# Interface chemistry of a nanobody against a Rieske 2Fe-2S domain-containing protein

The target is a Rieske 2Fe-2S domain-containing protein from Oceanospirillales, with the sequence: MAHWHDVNVNLAPGEHTVLTLGDFSILLVNADGHVYAVENICPHDGGELDGGAIEDTTVTCPRHGACFSLKNGAVLKPPAFEDIGSFAVRSHDGRLQVYDEPKKP

The starting nanobody, numbered sequentially along its chain, is: QVQLVESGGGLVQAGGSLRLSCAASGSISNIVFMGWYRQAPGKQRELVAAIKSGGETHYGDFVKGRFTISRGNAKNTVYLQMNSLSVEDTAVYYCAALQRGRRGFLRLYWGQGTQVTVSS

The two are predicted to dock like this:
Amino acid sequence: MAHWHDVNVNLAPGEHTVLTLGDFSILLVNADGHVYAVENICPHDGGELDGGAIEDTTVTCPRHGACFSLKNGAVLKPPAFEDIGSFAVRSHDGRLQVYDEPKKP
Amino acid sequence: QVQLVESGGGLVQAGGSLRLSCAASGSISNIVFMGWYRQAPGKQRELVAAIKSGGETHYGDFVKGRFTISRGNAKNTVYLQMNSLSVEDTAVYYCAALQRGRRGFLRLYWGQGTQVTVSS
């Protein structure tokens, strides 16, 4: 069943981390005070997005330059041609939480 | 689990043609695309061609119209027609399938690879 998970790290603006929830590897990014969560996978080659450049609300794959929105996981630049999952993030009772089911169909 | 079996690789002279086949089996629901990647010694694996479940195709820039991806009648088989081959096309060619599982989990599956060798 899908549910909210506590994130046991404090994530300051500009920081990022990788979180494992079940089968998901999730890239969690604090972009200028807003925390976003996307799948830590590039659908072009199956490798991790962690280590790629983060600008505004986008992440760029470090290997071939595919680019994704942190807000909704949308693919923005080739060579990827598929979106990645994005996850809801909330502050609840002073705790940062991530929903363990992706937002999109 | 998705299993991918490639066939059709081999030795061919420059200017020649080969046709690669890949059959998918196992839990093949919700495959987003199937396609072909290649890896030459000392190089990174790179996209050659992909076909999405809706029929849209994507090609690596180096293909330049020489290769064509297509889907078989059963839709769990893809083909790569490779024409005008040159020695730079020598590589192991891998079938790949991207699946989005029931919970939305993305996974890229790979075949074992088939060697294509182009001689001058």

All structures are computed, and the effect of each edit comes from comparing predicted interfaces, not from measurement.

## CDR3 around target E39 and P43

Consider R100I, in CDR3 of the binder. Relative to the starting design, predicted affinity is lowered. The arginine forms a salt bridge with target E39 and a hydrogen bond to the backbone of target D83, whereas isoleucine only grazes target K104. The likely cost is the loss of these polar interactions with nothing to replace them, and R100 stays.

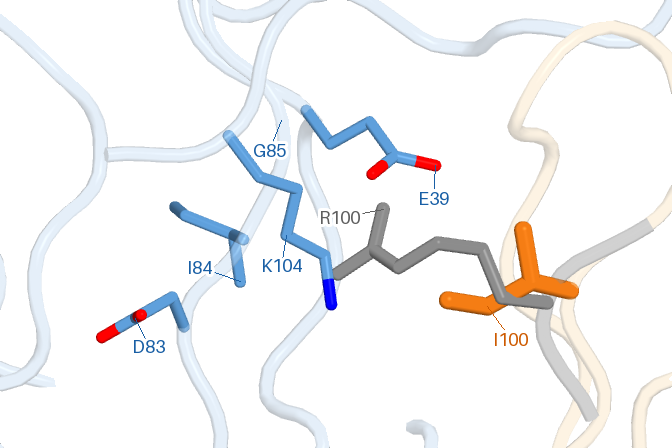
The R100I edit near target E39, D83, I84, G85 and K104, with the old side chain in gray, the new one in orange and target residues in blue. In every panel, a dashed line is a polar contact in that particular model; the discussion ignores those that don't recur across predictions.

Once L98H and L106R are both in the sequence, affinity is expected to be far lower. In the starting design, binder L98 rests against target P43 and E82, while L106 lies against target E39, I41 and I84 and hydrogen-bonds to E39 through its backbone. The edited binder cannot be placed reliably, so its contacts are unknown. Polar side chains may suit these leucine sites poorly, but the loss cannot be assigned to either edit, and neither is kept.

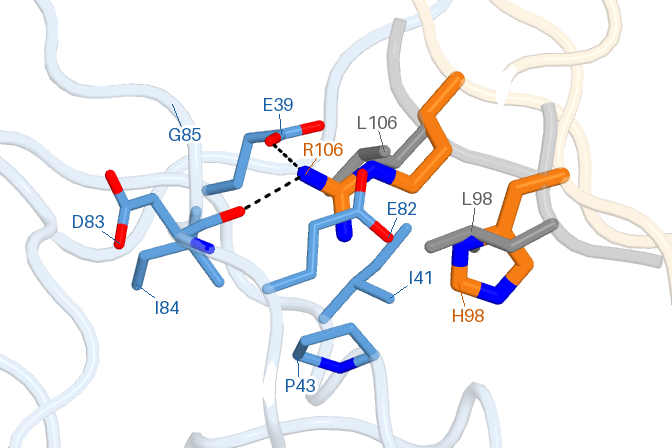
The L98H and L106R edits with target E39, I41, P43, E82 and I84 among the surrounding residues.

As far as binding the target goes, pairing R103Y with L108Y is predicted to be detrimental. Binder position 103 exchanges glancing contacts with target F24, D100 and P102 for contact with target M1. At 108, tyrosine retains the leucine's contacts with target D45 and G46 and extends to P43 and H44, hydrogen-bonding to their backbone. Elsewhere, binder F105 leaves target D23 for E39 and F87, and binder R107 forms a salt bridge with D23. The added contacts do not explain the decline, although they suggest a rearranged CDR3. The starting design remains the best so far.

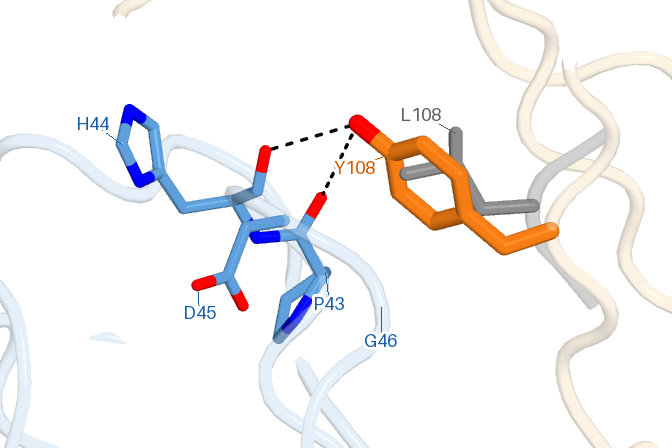
The L108Y edit beside target P43, H44, D45 and G46.

## CDR1 opposite target E82

Consider next V32R, in CDR1, which raises predicted affinity relative to the starting design. Valine touches target E82 but offers nothing to its carboxylate. Arginine preserves the contact and adds a salt bridge, so charge complementarity with this acidic loop residue is the probable source of the gain. V32R is carried forward.

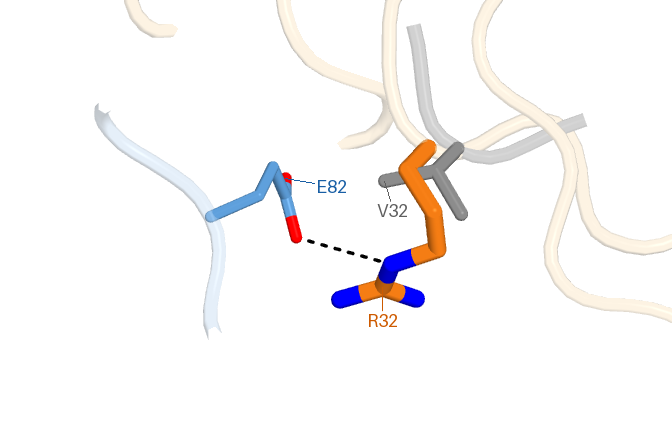
The V32R edit opposite target E82.

## CDR3 near target I41, D23 and F24

With R107K in the sequence, modelled affinity is essentially unchanged. Binder R107 has no persistent partner in the best design so far, and lysine merely brushes target I41. Exchanging one positive side chain for another at so loosely engaged a position appears to matter little, and the edit is not adopted.

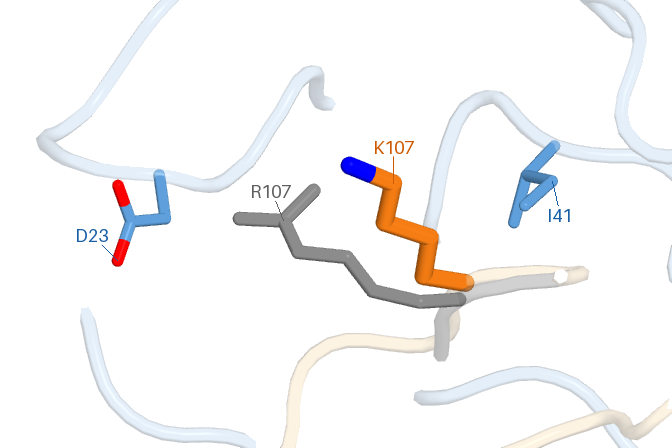
The R107K edit near target D23 and I41.

For binding to the target, F105A is computed to be beneficial. Both phenylalanine and alanine at this CDR3 position sit against target D23 and F24, so the contacts alone do not account for the improvement. One possibility is that a methyl group is enough for this surface and is easier to accommodate than an aromatic ring. The best design so far now carries V32R and F105A.

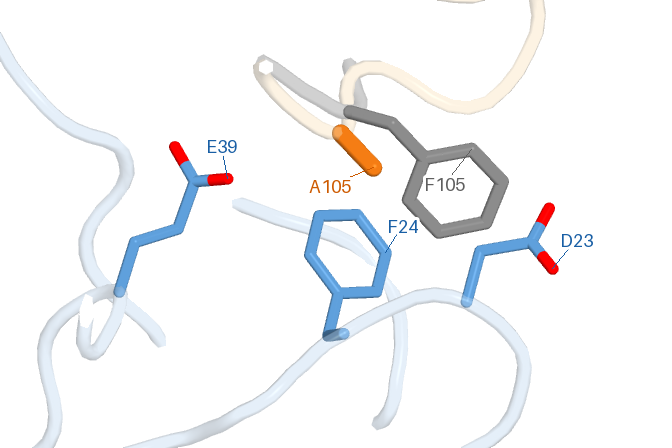
The F105A edit with target D23, F24 and E39.

## CDR2 at target F81 and the margin of CDR1

Take H58I, in CDR2. Compared with the best design so far, predicted affinity falls. Histidine lies against target F81, a loop residue also contacted by binder F33, A50 and K52. Isoleucine still reaches F81, and binder L47 joins it there, so no missing partner explains the result. The flat imidazole ring may simply match the phenyl ring better than a branched aliphatic group does. H58 is retained.

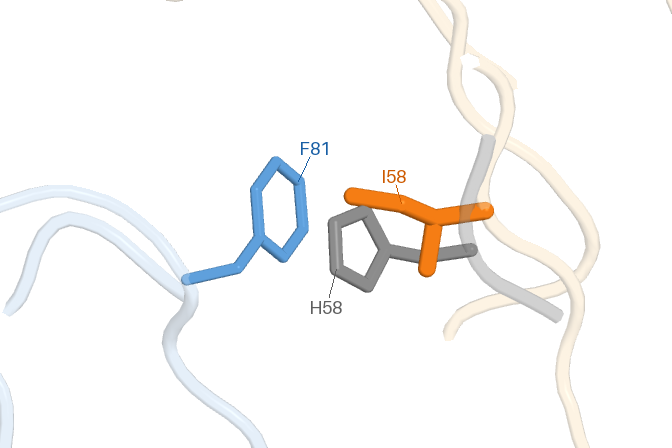
The H58I edit against target F81.

Once S29F is introduced into CDR1, affinity is predicted to stay about the same. Neither serine nor phenylalanine makes lasting contact with the target, so the added hydrophobic surface presumably has nothing to bury itself against. The best design so far is unchanged.

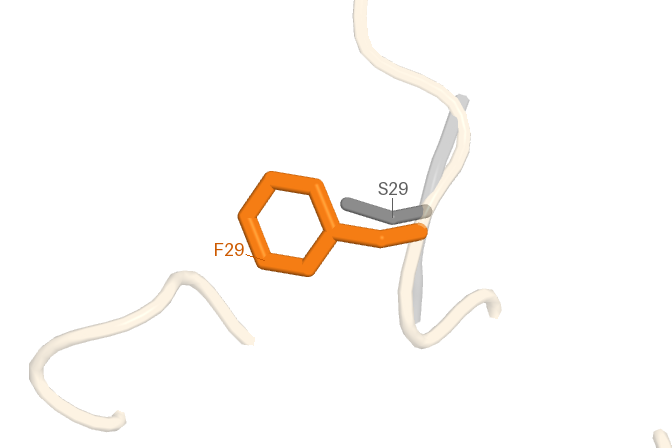
The S29F edit, with no target residue close enough to be drawn.

## Contacts at target F24 and E82

In terms of predicted binding, A105G is detrimental. The binder's alanine rests on target D23 and F24, while glycine makes only faint contact with F24 and E39. Removing the methyl group probably sacrifices useful packing and may also loosen CDR3. Alanine, which is kept, thus ranks above both a much larger residue and a smaller one.

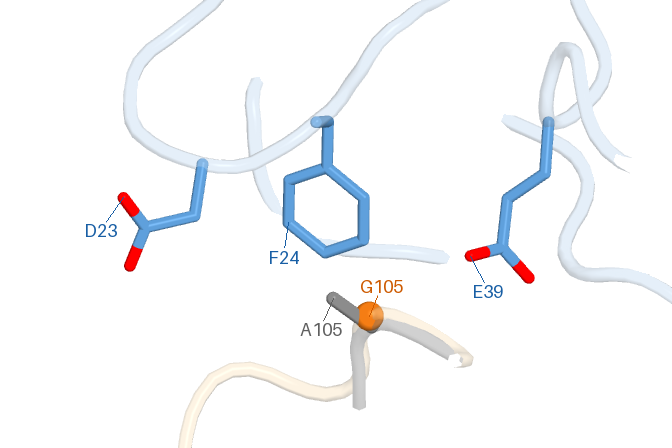
The A105G edit with target D23, F24 and E39.

Consider R32H. Against the best design so far, the computed affinity of this design is lowered. Histidine remains in contact with target E82, but a hydrogen bond takes the place of the salt bridge. Because histidine is shorter than arginine and mostly uncharged at neutral pH, the comparison suggests that polarity alone is a weaker match for E82 than a full positive charge. R32 stays.

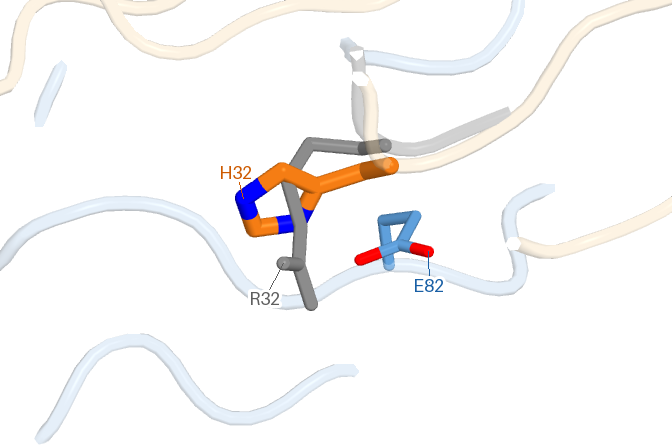
The R32H edit opposite target E82.

## CDR2 and CDR3 along target F81 to D83

When H58I and R103G enter the sequence together, expected affinity is lower. As before, isoleucine keeps the contact with target F81 and binder L47 gains one, but here binder K52 also loses its salt bridge with target E82. Binder position 103 only skims target F24 and P102, whether it is arginine or glycine. H58I is unfavorable alone and could account for the decline, leaving the effect of R103G unresolved. Neither edit is carried forward.

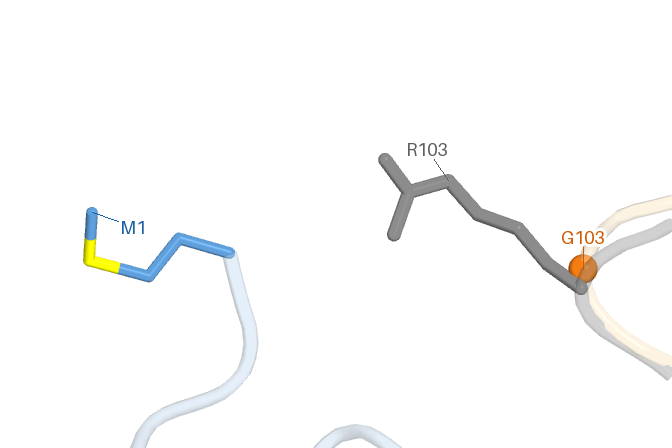
The R103G edit near target M1.

As far as modelled binding goes, R100N is neutral. Asparagine has no stable contact with the target, giving up the salt bridge with E39 and the hydrogen bond to the D83 backbone. However, binder R32 now bonds to that backbone, and binder R103 forms a salt bridge with target D100. These replacements may explain the contrast with R100I, which is made in a design that lacks R32, though the substituted side chains also differ. The best design so far keeps R100.

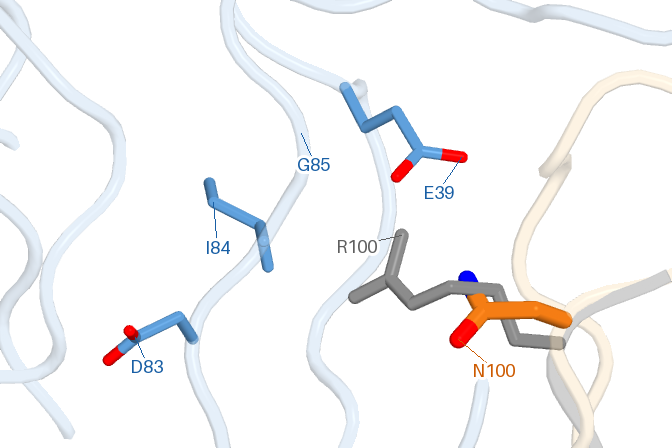
The R100N edit with target E39, D83, I84 and G85.

## The acidic target residues D23 and E82

Now consider S29F together with R103T. Predicted affinity is raised relative to the best design so far. Binder position 29 still has no lasting contact with the target. At 103, arginine's marginal contact with target F24 and P102 gives way to a threonine that sits against target D23 and hydrogen-bonds to it. Since S29F alone is neutral in the same background, R103T is the likely source of the gain, perhaps because its short side chain holds a hydroxyl at a suitable distance from the aspartate. Both edits are carried forward, joining V32R and F105A.

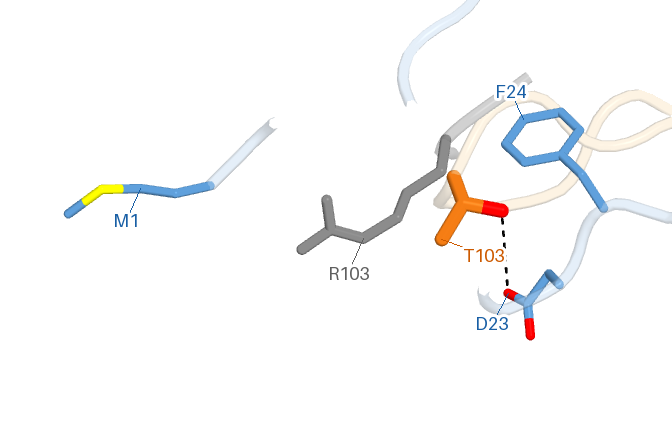
The R103T edit with target M1, D23 and F24.

Once R32E is in place, affinity is predicted to be far lower. Glutamate still touches target E82, but the salt bridge becomes a close approach of like charges, and binder K52 loses its packing against E82 as well. Repulsion is the natural inference, and it fits the other residues at binder position 32, where arginine outranks both valine and histidine. The edit is discarded.

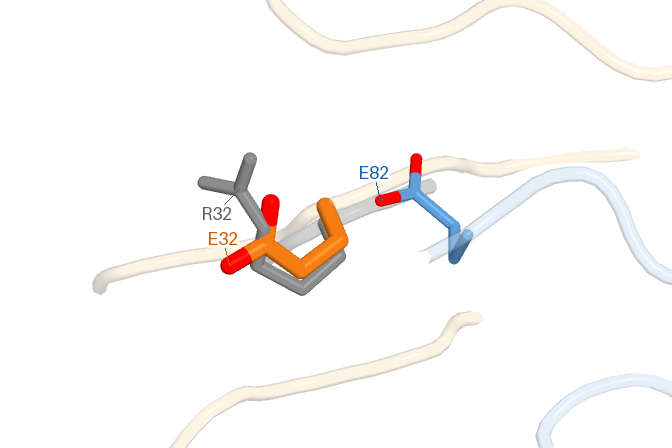
The R32E edit opposite target E82.

## CDR3 between target F24 and I84

For predicted binding, the combination of G104I and L106Y is strongly detrimental. Binder position 104 stays peripheral, with glycine grazing target F24 and E39 and isoleucine grazing D23 and F24. Tyrosine at 106 keeps the backbone hydrogen bond to target E39 and the contacts with I41 and I84, but its packing shifts from E39 to P43 and D83, and it bonds to the D83 backbone. Binder R100 loses its own bond to that backbone, while L98 and K52 lose packing against target P43 and E82, respectively.

Binder R102 also comes close to the like-charged target K104. New contacts from binder T103 to target E101 and from binder R107 to target D23, the latter a salt bridge, evidently do not compensate. The added bulk may displace neighboring side chains, but neither edit can be blamed individually, and neither is kept.

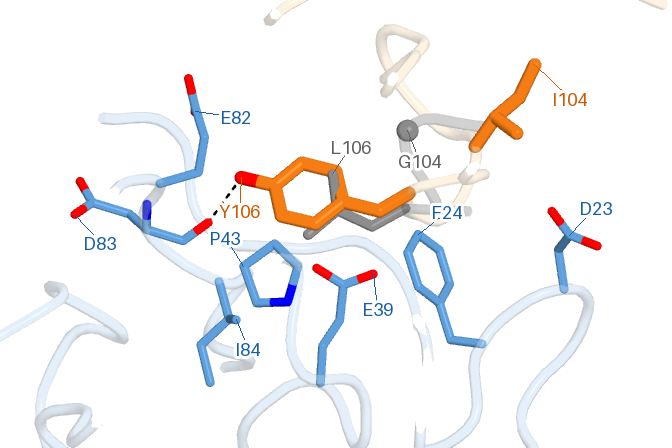
The G104I and L106Y edits with target D23, F24, E39, P43, E82, D83 and I84.

Consider G104Y. Relative to the best design so far, modelled affinity is reduced. The binder's glycine lightly touches target F24 and E39, whereas tyrosine settles against target P102. That new contact does not explain the loss. Glycine may permit a CDR3 backbone conformation that larger residues disfavor, a reading also compatible with the design containing G104I. G104 is retained.

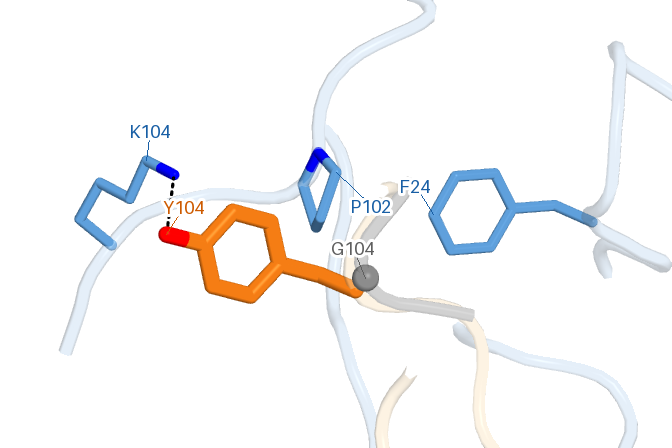
The G104Y edit with target F24, P102 and K104.

## The interface as a whole

The best design overall carries S29F, V32R, R103T and F105A. Its interface is modelled with confidence, and its predicted binding is far better than that of the starting design.

Its sequence is: QVQLVESGGGLVQAGGSLRLSCAASGSIFNIRFMGWYRQAPGKQRELVAAIKSGGETHYGDFVKGRFTISRGNAKNTVYLQMNSLSVEDTAVYYCAALQRGRTGALRLYWGQGTQVTVSS

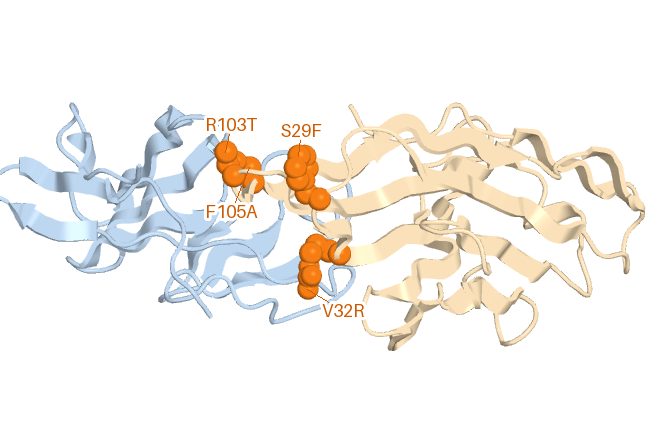
The whole final complex, with the target in pale blue, the binder in pale orange and the side chains that differ from the start as orange spheres.

The predictions favor a binder that meets this target's acidic residues with positive charges or well-placed hydrogen bonds. Target E82 is paired with binder R32 and K52, and target D23 appears well served by threonine at 103. Binder R100 links target E39 and the D83 backbone, although asparagine is tolerated in a design where other arginines gain contacts.

The favored packing depends on shape and size. Binder F33, A50, K52 and H58 gather around target F81, with histidine preferred to isoleucine at 58. Leucines at 98, 106 and 108 cover target P43, I41, I84, D45 and G46, and framework Y37 bonds to the backbone of target H44. Near target F24, the binder fares best with glycine at 104 and alanine at 105, while positions 29 and 107 seem indifferent to the edits tried.

The predictions argue against a negative charge at binder position 32, bulk at 104, and either phenylalanine or glycine at 105. Every design that replaces one of the three leucines with a larger or more polar residue also ranks lower, although those edits appear only in pairs.